A binder for the hemerythrin-like domain-containing protein of Hwanghaeella grinnelliae must recognize two kinds of surface at once. One is a loop with exposed backbone and aromatic rings; the other is helical, with charged and nonpolar side chains close together. The chemical problem is to cover the nonpolar groups without leaving polar ones buried and unpaired. All structures and binding outcomes here are predicted by computation, not measured.

Target sequence: MPSNRPPQGSFFVPRAGKIGIAQIDADHQDIVEALEALRQHLDDAAYDPVAKLQELVALLTAHFRREEDLMRQAEYPQADRHAYHHAKTIVEIQDVVSRVDSSGDVDIVDLRSLYKVLIDDIFPADLHFQEYLVGIGRLK

Starting binder, 78 residues: QYYLVIEVLKKYGIDDNDPYFFLLLFVVDDISDMSEEEQFEILFSFIINFLPDFSEEEARKIAKEMVEAIKEIKKERQ

A model of the two together, with the target as the first chain:
Amino acid sequence: MPSNRPPQGSFFVPRAGKIGIAQIDADHQDIVEALEALRQHLDDAAYDPVAKLQELVALLTAHFRREEDLMRQAEYPQADRHAYHHAKTIVEIQDVVSRVDSSGDVDIVDLRSLYKVLIDDIFPADLHFQEYLVGIGRLK
Amino acid sequence: QYYLVIEVLKKYGIDDNDPYFFLLLFVVDDISDMSEEEQFEILFSFIINFLPDFSEEEARKIAKEMVEAIKEIKKERQ
Repeated sequence: MPSNRPPQGSFFVPRAGKIGIAQIDADHQDIVEALEALRQHLDDAAYDPVAKLQELVALLTAHFRREEDLMRQAEYPQADRHAYHHAKTIVEIQDVVSRVDSSGDVDIVDLRSLYKVLIDDIFPADLHFQEYLVGIGRLK
Repeated sequence: QYYLVIEVLKKYGIDDNDPYFFLLLFVVDDISDMSEEEQFEILFSFIINFLPDFSEEEARKIAKEMVEAIKEIKKERQ
């Protein structure tokens, strides 16, 4: 029987979001695992959710840079458009950081915002890159 | 293959004009063999995160109906 409280959802990356580039798929997995660990420990002061959120933001930022480097290296035609999207998304990430810095805590809305950032990066943008690599013979 | 899930989504005004329509179908395919409780939790999370016009109560109702649709599809396959 479900409890009287509604359950909070779990963060995960759907299998359709695996693109077959080991470094990128590992980044996505690392980010979503950090999100889920934060969700499970939001009320645990010993876990230090604020410090862990800042580590998560660093993972996201580093991941965007690696994607951009890979896209340029592969001569992906949409690489600059994708980097522009990442730059705008960094503003959204900084809004989360500003709220956390101002309040001194992390809440579930912060985590949902960062999860949305990850999922919107994968679908459709990373899948379009995967399709490009398949099309030029550099995947599968 | 997921016609009954698509009918649930259409009931709530979610169709292929919605940018997250196909994401939800990918999620359904990915979770179709999980327990009903896991399916509900994941679908509720996606609805809350990506379809914010729905209240939490509405999101629970949609997720529950989607779980029942998955269950019915699996019965039809047997």

The starting design meets the target mainly through its second and third helices. Each variant introduces mutations into the incumbent, the best binder so far.

## Variant 1: positions 30 and 44

D30L with F44T likely disfavors complex formation, and the starting design remains the incumbent. Binder D30, in helix 2, forms a salt bridge with target R15 and a hydrogen bond to its backbone; a leucine side chain can do neither. Binder F44 only grazes target P7 and G9. Lost polar pairing is a plausible cause, but the variant has no reliable pose to inspect.

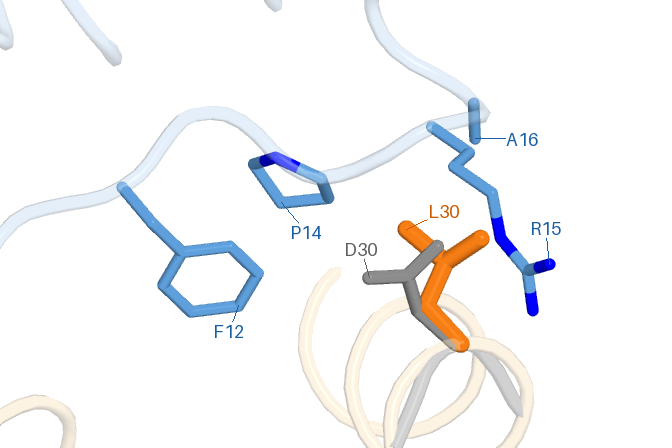
D30L, laid onto the earlier design's pose, is shown with target F12, P14, R15 and A16 (old side chain gray, new orange, target residues blue). In every panel, a dashed line is a polar contact in that particular model; a bond that most other predictions lack is treated as absent in the text.

## Variant 2: positions 7 and 50

With E7K and F50L, predicted binding comes out far stronger, and this variant becomes the incumbent. Binder position 7 makes no steady contact in either form. In helix 3, F50 rests against target K116 and I119, while L50 also reaches Y115. Next door, binder N49 gains hydrogen bonds to the backbone of target G9 and S10 and packs against F11, although binder Y20 loses its hydrogen bond to target K116. The smaller leucine may let the helix seat better, but a contribution from E7K cannot be excluded.

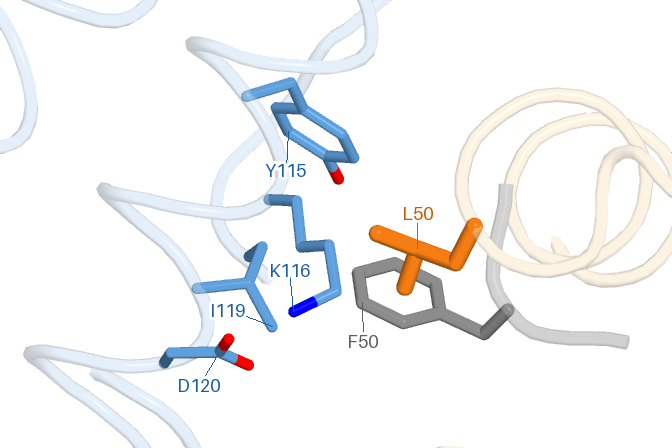
F50L is shown with target Y115, K116, I119 and D120.

## Variant 3: positions 41 and 44

The pair E41L and F44M underperforms the incumbent in prediction and is dropped. Binder E41, in helix 3, lies against target R5 and Q8 and hydrogen-bonds to Q8; leucine keeps only the R5 contact. M44 retains the phenylalanine's contact with target Q8 but loses G9. Both mutations loosen the hold on the target loop, which may explain the decline.

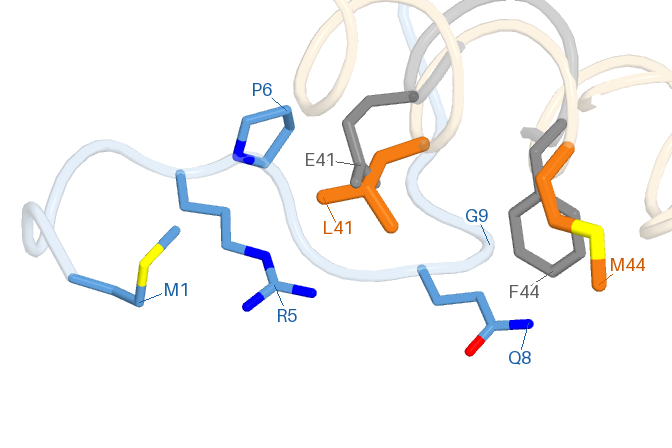
E41L and F44M are shown with target M1, R5, P6, Q8 and G9.

## Variant 4: positions 34 and 50

For predicted binding, M34I with L50Q is severely detrimental, and the incumbent stands. Binder M34, in a loop, only brushes target R15, whereas L50 nestles among target Y115, K116 and I119. A polar amide there would be costly to strip of water, making L50Q the likelier cause, though no dependable pose emerges to check this.

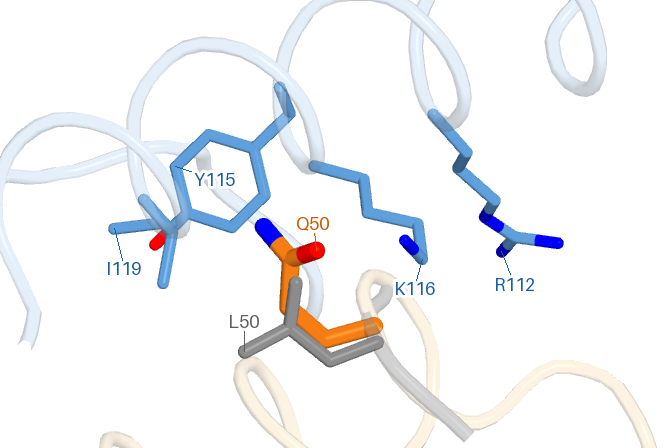
L50Q, laid onto the earlier design's pose, is shown with target R112, Y115, K116 and I119.

## Variant 5: positions 40 and 45

The binder with F40Y and S45N should bind less avidly than the incumbent and is set aside. Position 40 stays marginal, exchanging a faint contact with target Q8 for one with R5. N45 preserves the serine's packing against target G9 and F12 and its hydrogen bond to the G9 backbone, and adds one to the P7 backbone. The contacts do not explain the loss.

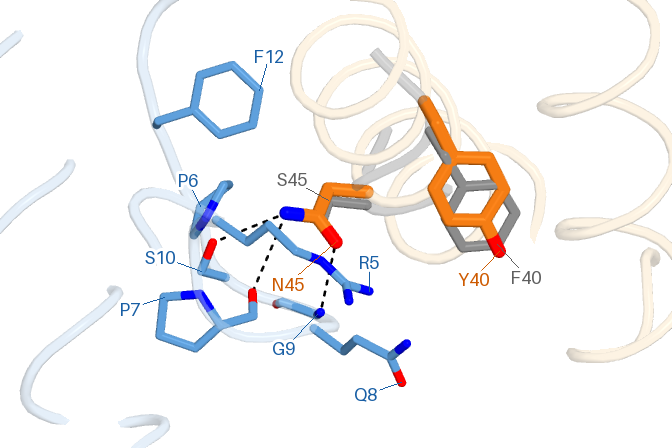
S45N and F40Y are shown with target R5, P6, P7, Q8, G9, S10 and F12.

## Variant 6: positions 30, 41 and 45

The D30E, E41V and S45G form is predicted to perform far worse than the incumbent, which is kept. Binder E30 preserves the salt bridge with target R15, but V41 and G45 lose their predecessors' hydrogen bonds to target Q8 and G9. Elsewhere, binder N49 releases the backbone of target G9 and S10, and binder F26 leaves target F123. The loop's polar network seems to unravel, perhaps helped by glycine's tendency to destabilize helices.

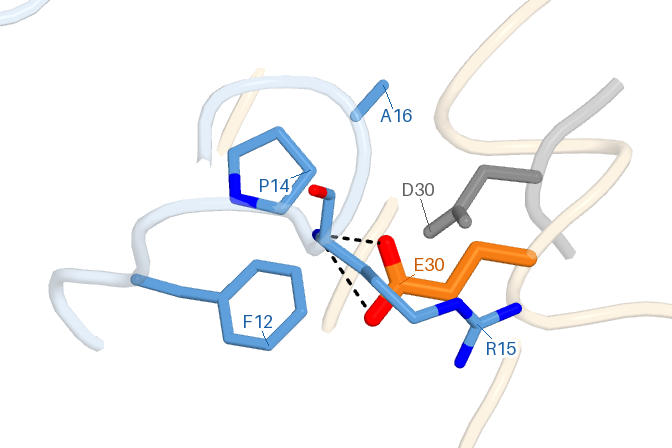
D30E is shown with target F12, P14, R15 and A16.

## Variant 7: positions 41 and 45

E41N with S45N likely disfavors complex formation and is not retained. The shorter, uncharged N41 gives up target R5 and Q8 and merely skims P6. Binder N45 now hydrogen-bonds to target S10 instead of G9 and leaves F12. The new bonds apparently do not repay what is lost.

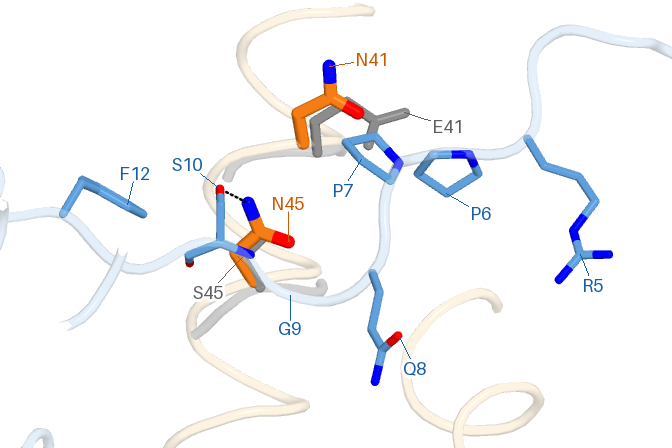
S45N and E41N are shown with target R5, P6, P7, Q8, G9, S10 and F12.

## Variant 8: positions 44 and 48

With F44T and I48D, computed binding comes out weaker, so the incumbent stays. Threonine loses the packing of binder F44 against target Q8 and G9. The backbone of binder I48 hydrogen-bonds to target R112, whereas D48 scarcely meets that arginine. Placing an opposite charge nearby does not guarantee a salt bridge.

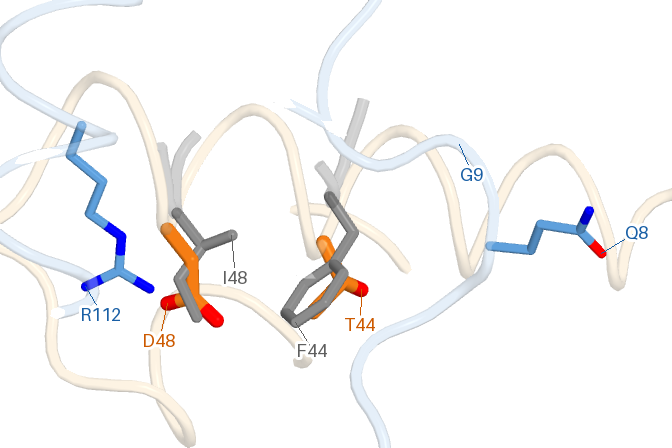
F44T and I48D are shown with target Q8, G9 and R112.

## Variant 9: positions 26, 30 and 49

The set F26L, D30Q and N49M falls far short of the incumbent in prediction and is discarded. No trustworthy pose results. In the incumbent, binder F26 touches target F123, D30 pairs with target R15, and N49 links the backbone of target G9 and S10 to R112 through hydrogen bonds. Methionine cannot reproduce that bridge, a plausible cause, though the other mutations may share responsibility.

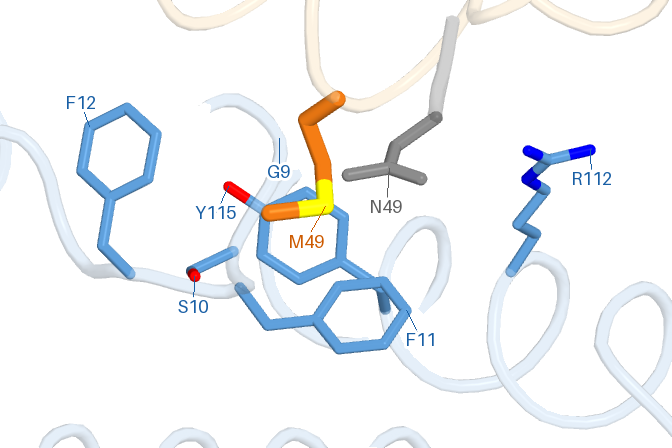
N49M is shown with target G9, S10, F11, F12, R112 and Y115.

## Variant 10: positions 46 and 50

As far as modelled binding goes, F46Y with L50F is detrimental, and neither is adopted. Binder F46 packs against target F12 and P14; tyrosine instead hydrogen-bonds to the F12 backbone and to Y115. F50 touches the same residues as L50, but binder N49 loses its bond to target G9, and binder D30 shifts along the loop. Extra bulk may disturb the seating of helix 3.

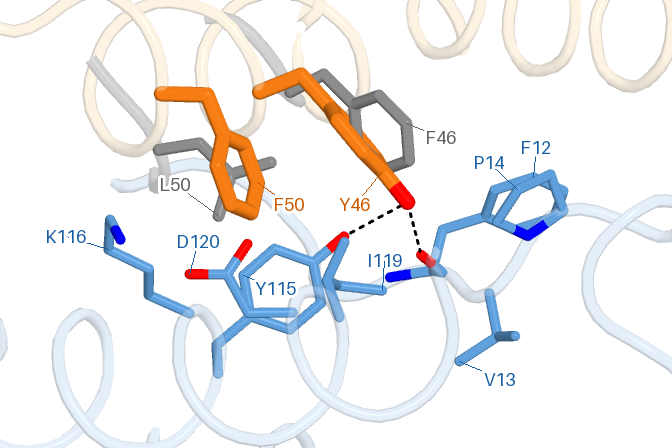
F46Y and L50F are shown with target F12, V13, P14, Y115, K116, I119 and D120.

## Variant 11: positions 23 and 30

The binder with L23M and D30S should bind much less avidly than the incumbent and is rejected. In helix 2, methionine keeps the leucine's contact with target F123. S30 maintains a hydrogen bond to target R15 through its own backbone but loses the salt bridge and packing with that arginine. This is the visible loss, although L23M may also cost something.

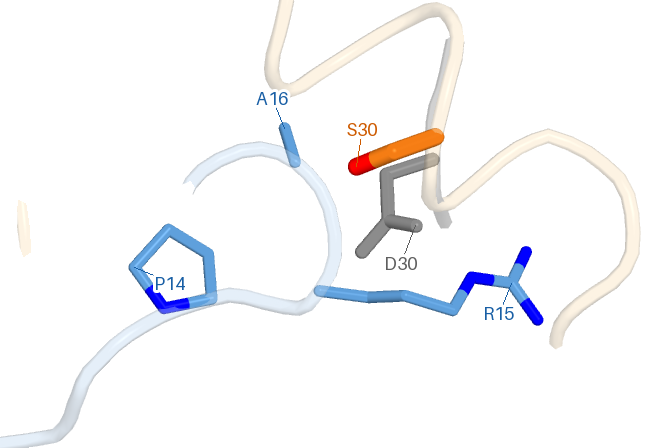
D30S is shown with target P14, R15 and A16.

## Variant 12: positions 23 and 46

The L23Y and F46Y form is expected to perform far worse, leaving the incumbent in place. Binder Y23 moves from target F123 to P14 and I119. Binder Y46 keeps target F12 and P14 while adding Y115 and a hydrogen bond to the F12 backbone. The added contacts do not explain the decline; two tyrosines may crowd this nonpolar patch.

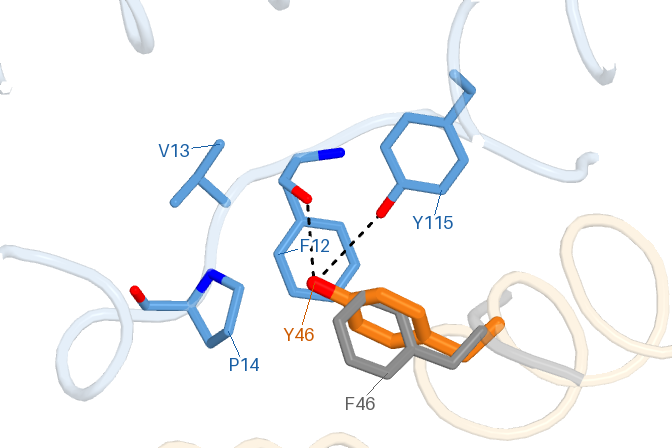
F46Y is shown with target F12, V13, P14 and Y115.

## Variant 13: positions 26 and 42

F26K with I42T likely favors complex formation, and both pass into the new incumbent. Binder K26 lies against target A16 instead of F123, and T42 keeps the isoleucine's contact with target F12. Binder Y20 gains target I119, but binder F46 loses target P14, and binder D30 loses target A16 and its R15 salt bridge. That bridge is therefore dispensable here. The contacts offer no clear reason for the gain, though polar side chains may suit these positions if they are partly exposed.

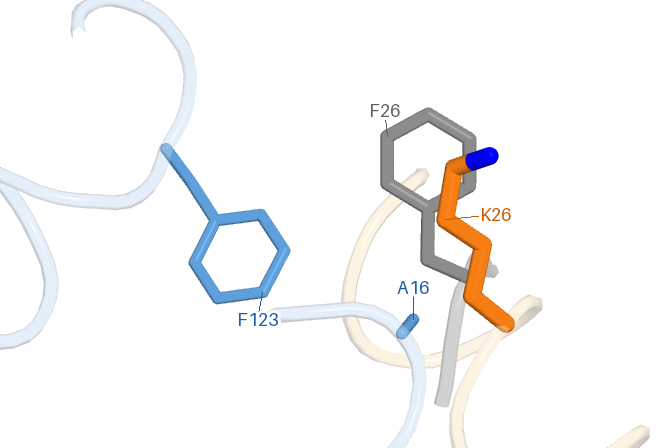
F26K is shown with target A16 and F123.

## Variant 14: positions 46 and 48

With F46P and I48F, predicted binding comes out far weaker, and the incumbent holds. Binder P46 still touches target F12, while F48 packs against target R112 in place of a backbone hydrogen bond. Binder N49 loses its bond to target S10. Proline lacks the backbone NH needed within a helix, so distortion of helix 3 is a reasonable inference.

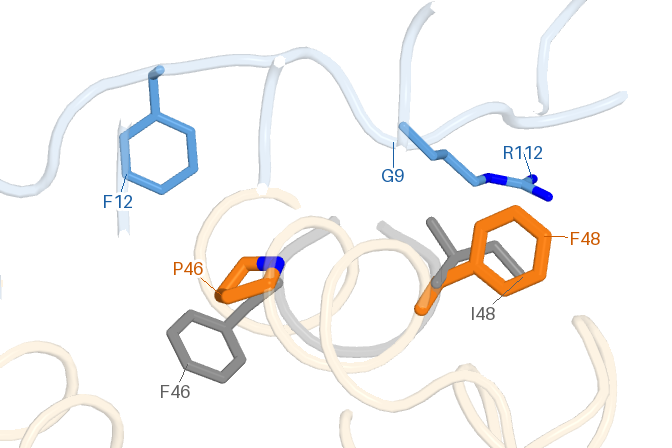
I48F and F46P are shown with target G9, F12 and R112.

## Variant 15: positions 23 and 44

The combination of L23M and F44N is modelled to trail the incumbent and goes no further. Binder L23 now spans target P14 and F123, but methionine reaches only F123. N44 abandons target Q8 and G9. Binder D30 and F46 regain target A16 and P14, respectively, apparently too little to compensate.

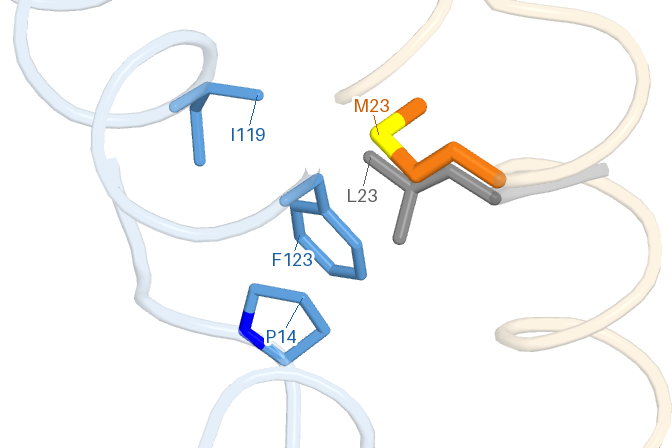
L23M is shown with target P14, I119 and F123.

## Variant 16: positions 4 and 20

For computed binding, L4P with Y20F is strongly detrimental, so the incumbent is unchanged. Without its hydroxyl, binder loop residue 20 loses the hydrogen bond to target D120; it also leaves I119, keeping only K116. Binder S45 loses a bond to the target S10 backbone. Position 4 makes no steady contact, but proline could disrupt helix 1, so the hydroxyl's importance remains uncertain.

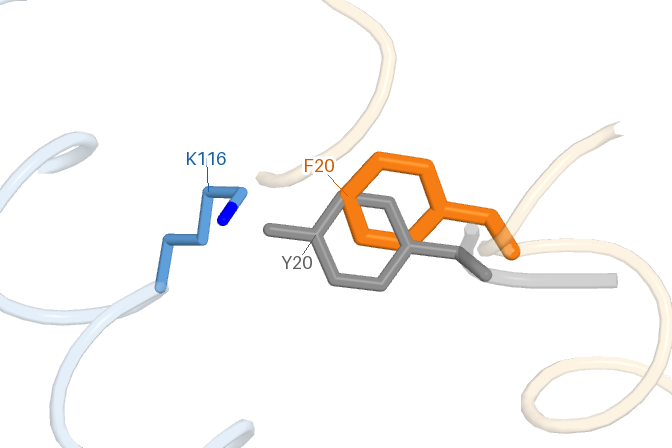
Y20F is shown with target K116, with the old binder laid onto the new pose.

## Variant 17: positions 1, 19 and 31

The binder with Q1N, P19K and I31V should bind more avidly, and it takes over as the incumbent. Positions 1 and 31 have no steady target contact before or after. Where P19 also had none, binder K19 forms a salt bridge with target D120, despite the like charge of target K116 nearby. Binder D30 gains a hydrogen bond to the target R15 backbone. The new ion pair is the most evident explanation, though it is not tested alone.

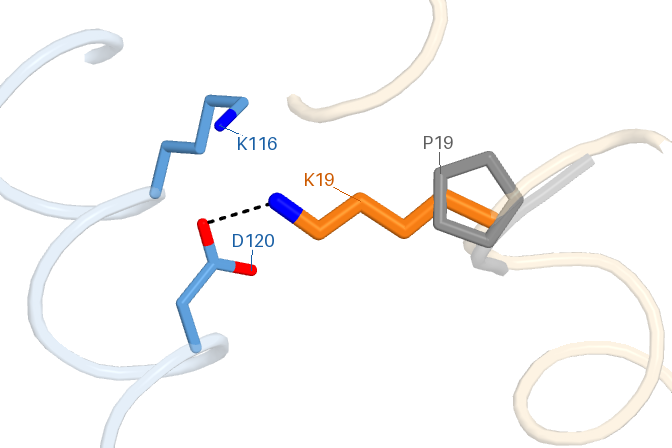
P19K is shown with target K116 and D120.

## Variant 18: positions 20, 23 and 49

The Y20I, L23T and N49S form performs far worse than the incumbent in prediction and is not kept. Its placement on the target is unresolved. Isoleucine cannot hydrogen-bond to target D120, threonine offers less nonpolar surface to target P14 and F123, and serine is probably too short to link target G9 and S10 with R112. Any of these could matter.

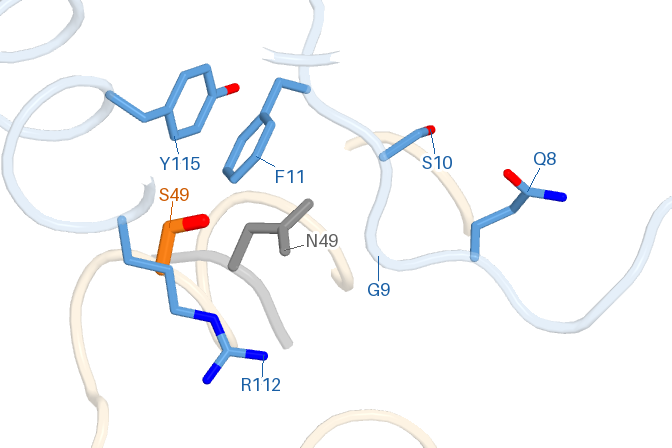
N49S is shown with target Q8, G9, S10, F11, R112 and Y115.

## Variant 19: positions 23 and 34

L23A with M34D likely disfavors complex formation, and the incumbent remains. Binder A23 loses target P14 and only grazes F123, while D34 makes no steady contact, even with target R15, which methionine brushed. Binder K26 and F46 pick up target F123 and P14, but binder Y20 slips off target K116. Rearrangement seems unable to replace the leucine's packing.

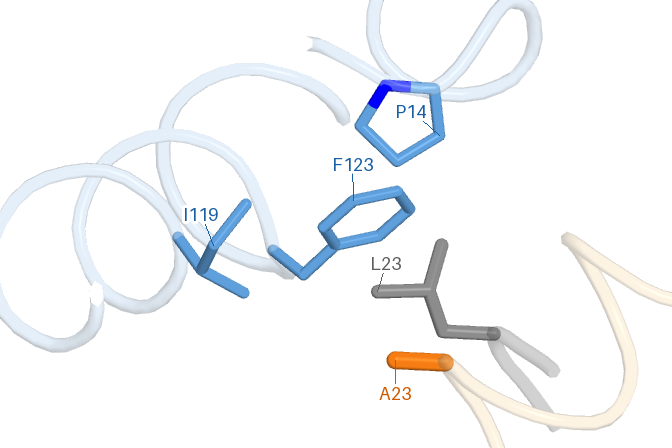
L23A is shown with target P14, I119 and F123.

## The resulting design

The best design is variant 17, carrying Q1N, E7K, P19K, F26K, I31V, I42T and F50L. It has a confidently modelled interface and is predicted to bind far better than the starting design.

Final binder: NYYLVIKVLKKYGIDDNDKYFFLLLKVVDDVSDMSEEEQFETLFSFIINLLPDFSEEEARKIAKEMVEAIKEIKKERQ

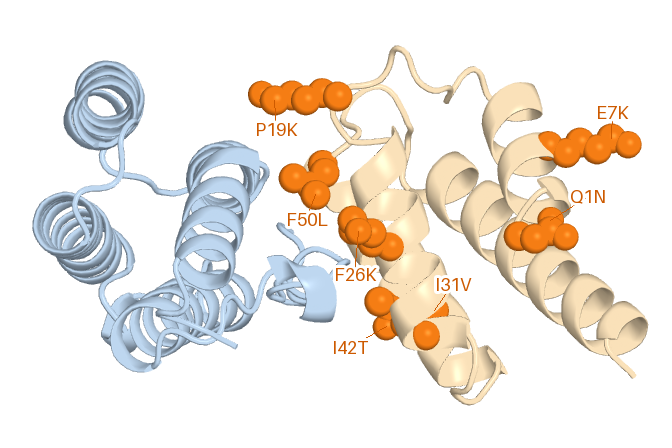
The whole final complex is shown with the target pale blue, the binder pale orange and side chains that differ from the start as orange spheres.

## What the target asks of a binder

The predictions favor a close-fitting nonpolar center: binder L50 against target Y115, K116 and I119, binder L23 against target P14 and F123, and binder F46 and V27 against target F12. They also favor specific polar partners around it. Binder N49 ties the backbone of target G9 and S10 to R112, and the small hydroxyl-bearing S45 engages the same loop, with F44 covering target Q8 and G9. Binder K19 and Y20 pair with target D120. Aspartate remains preferred at binder position 30, beside target R15, even without a salt bridge, while positions 26 and 42 accept polar side chains.

The predictions discourage prolines within the binder's helices, larger rings at 23, 46 and 50, a polar residue at 50, loss of the ring at 44, and replacement of E41 or N49. Since mutations always come in combination, these preferences are inferences, and several variants show that an added hydrogen bond need not improve predicted binding.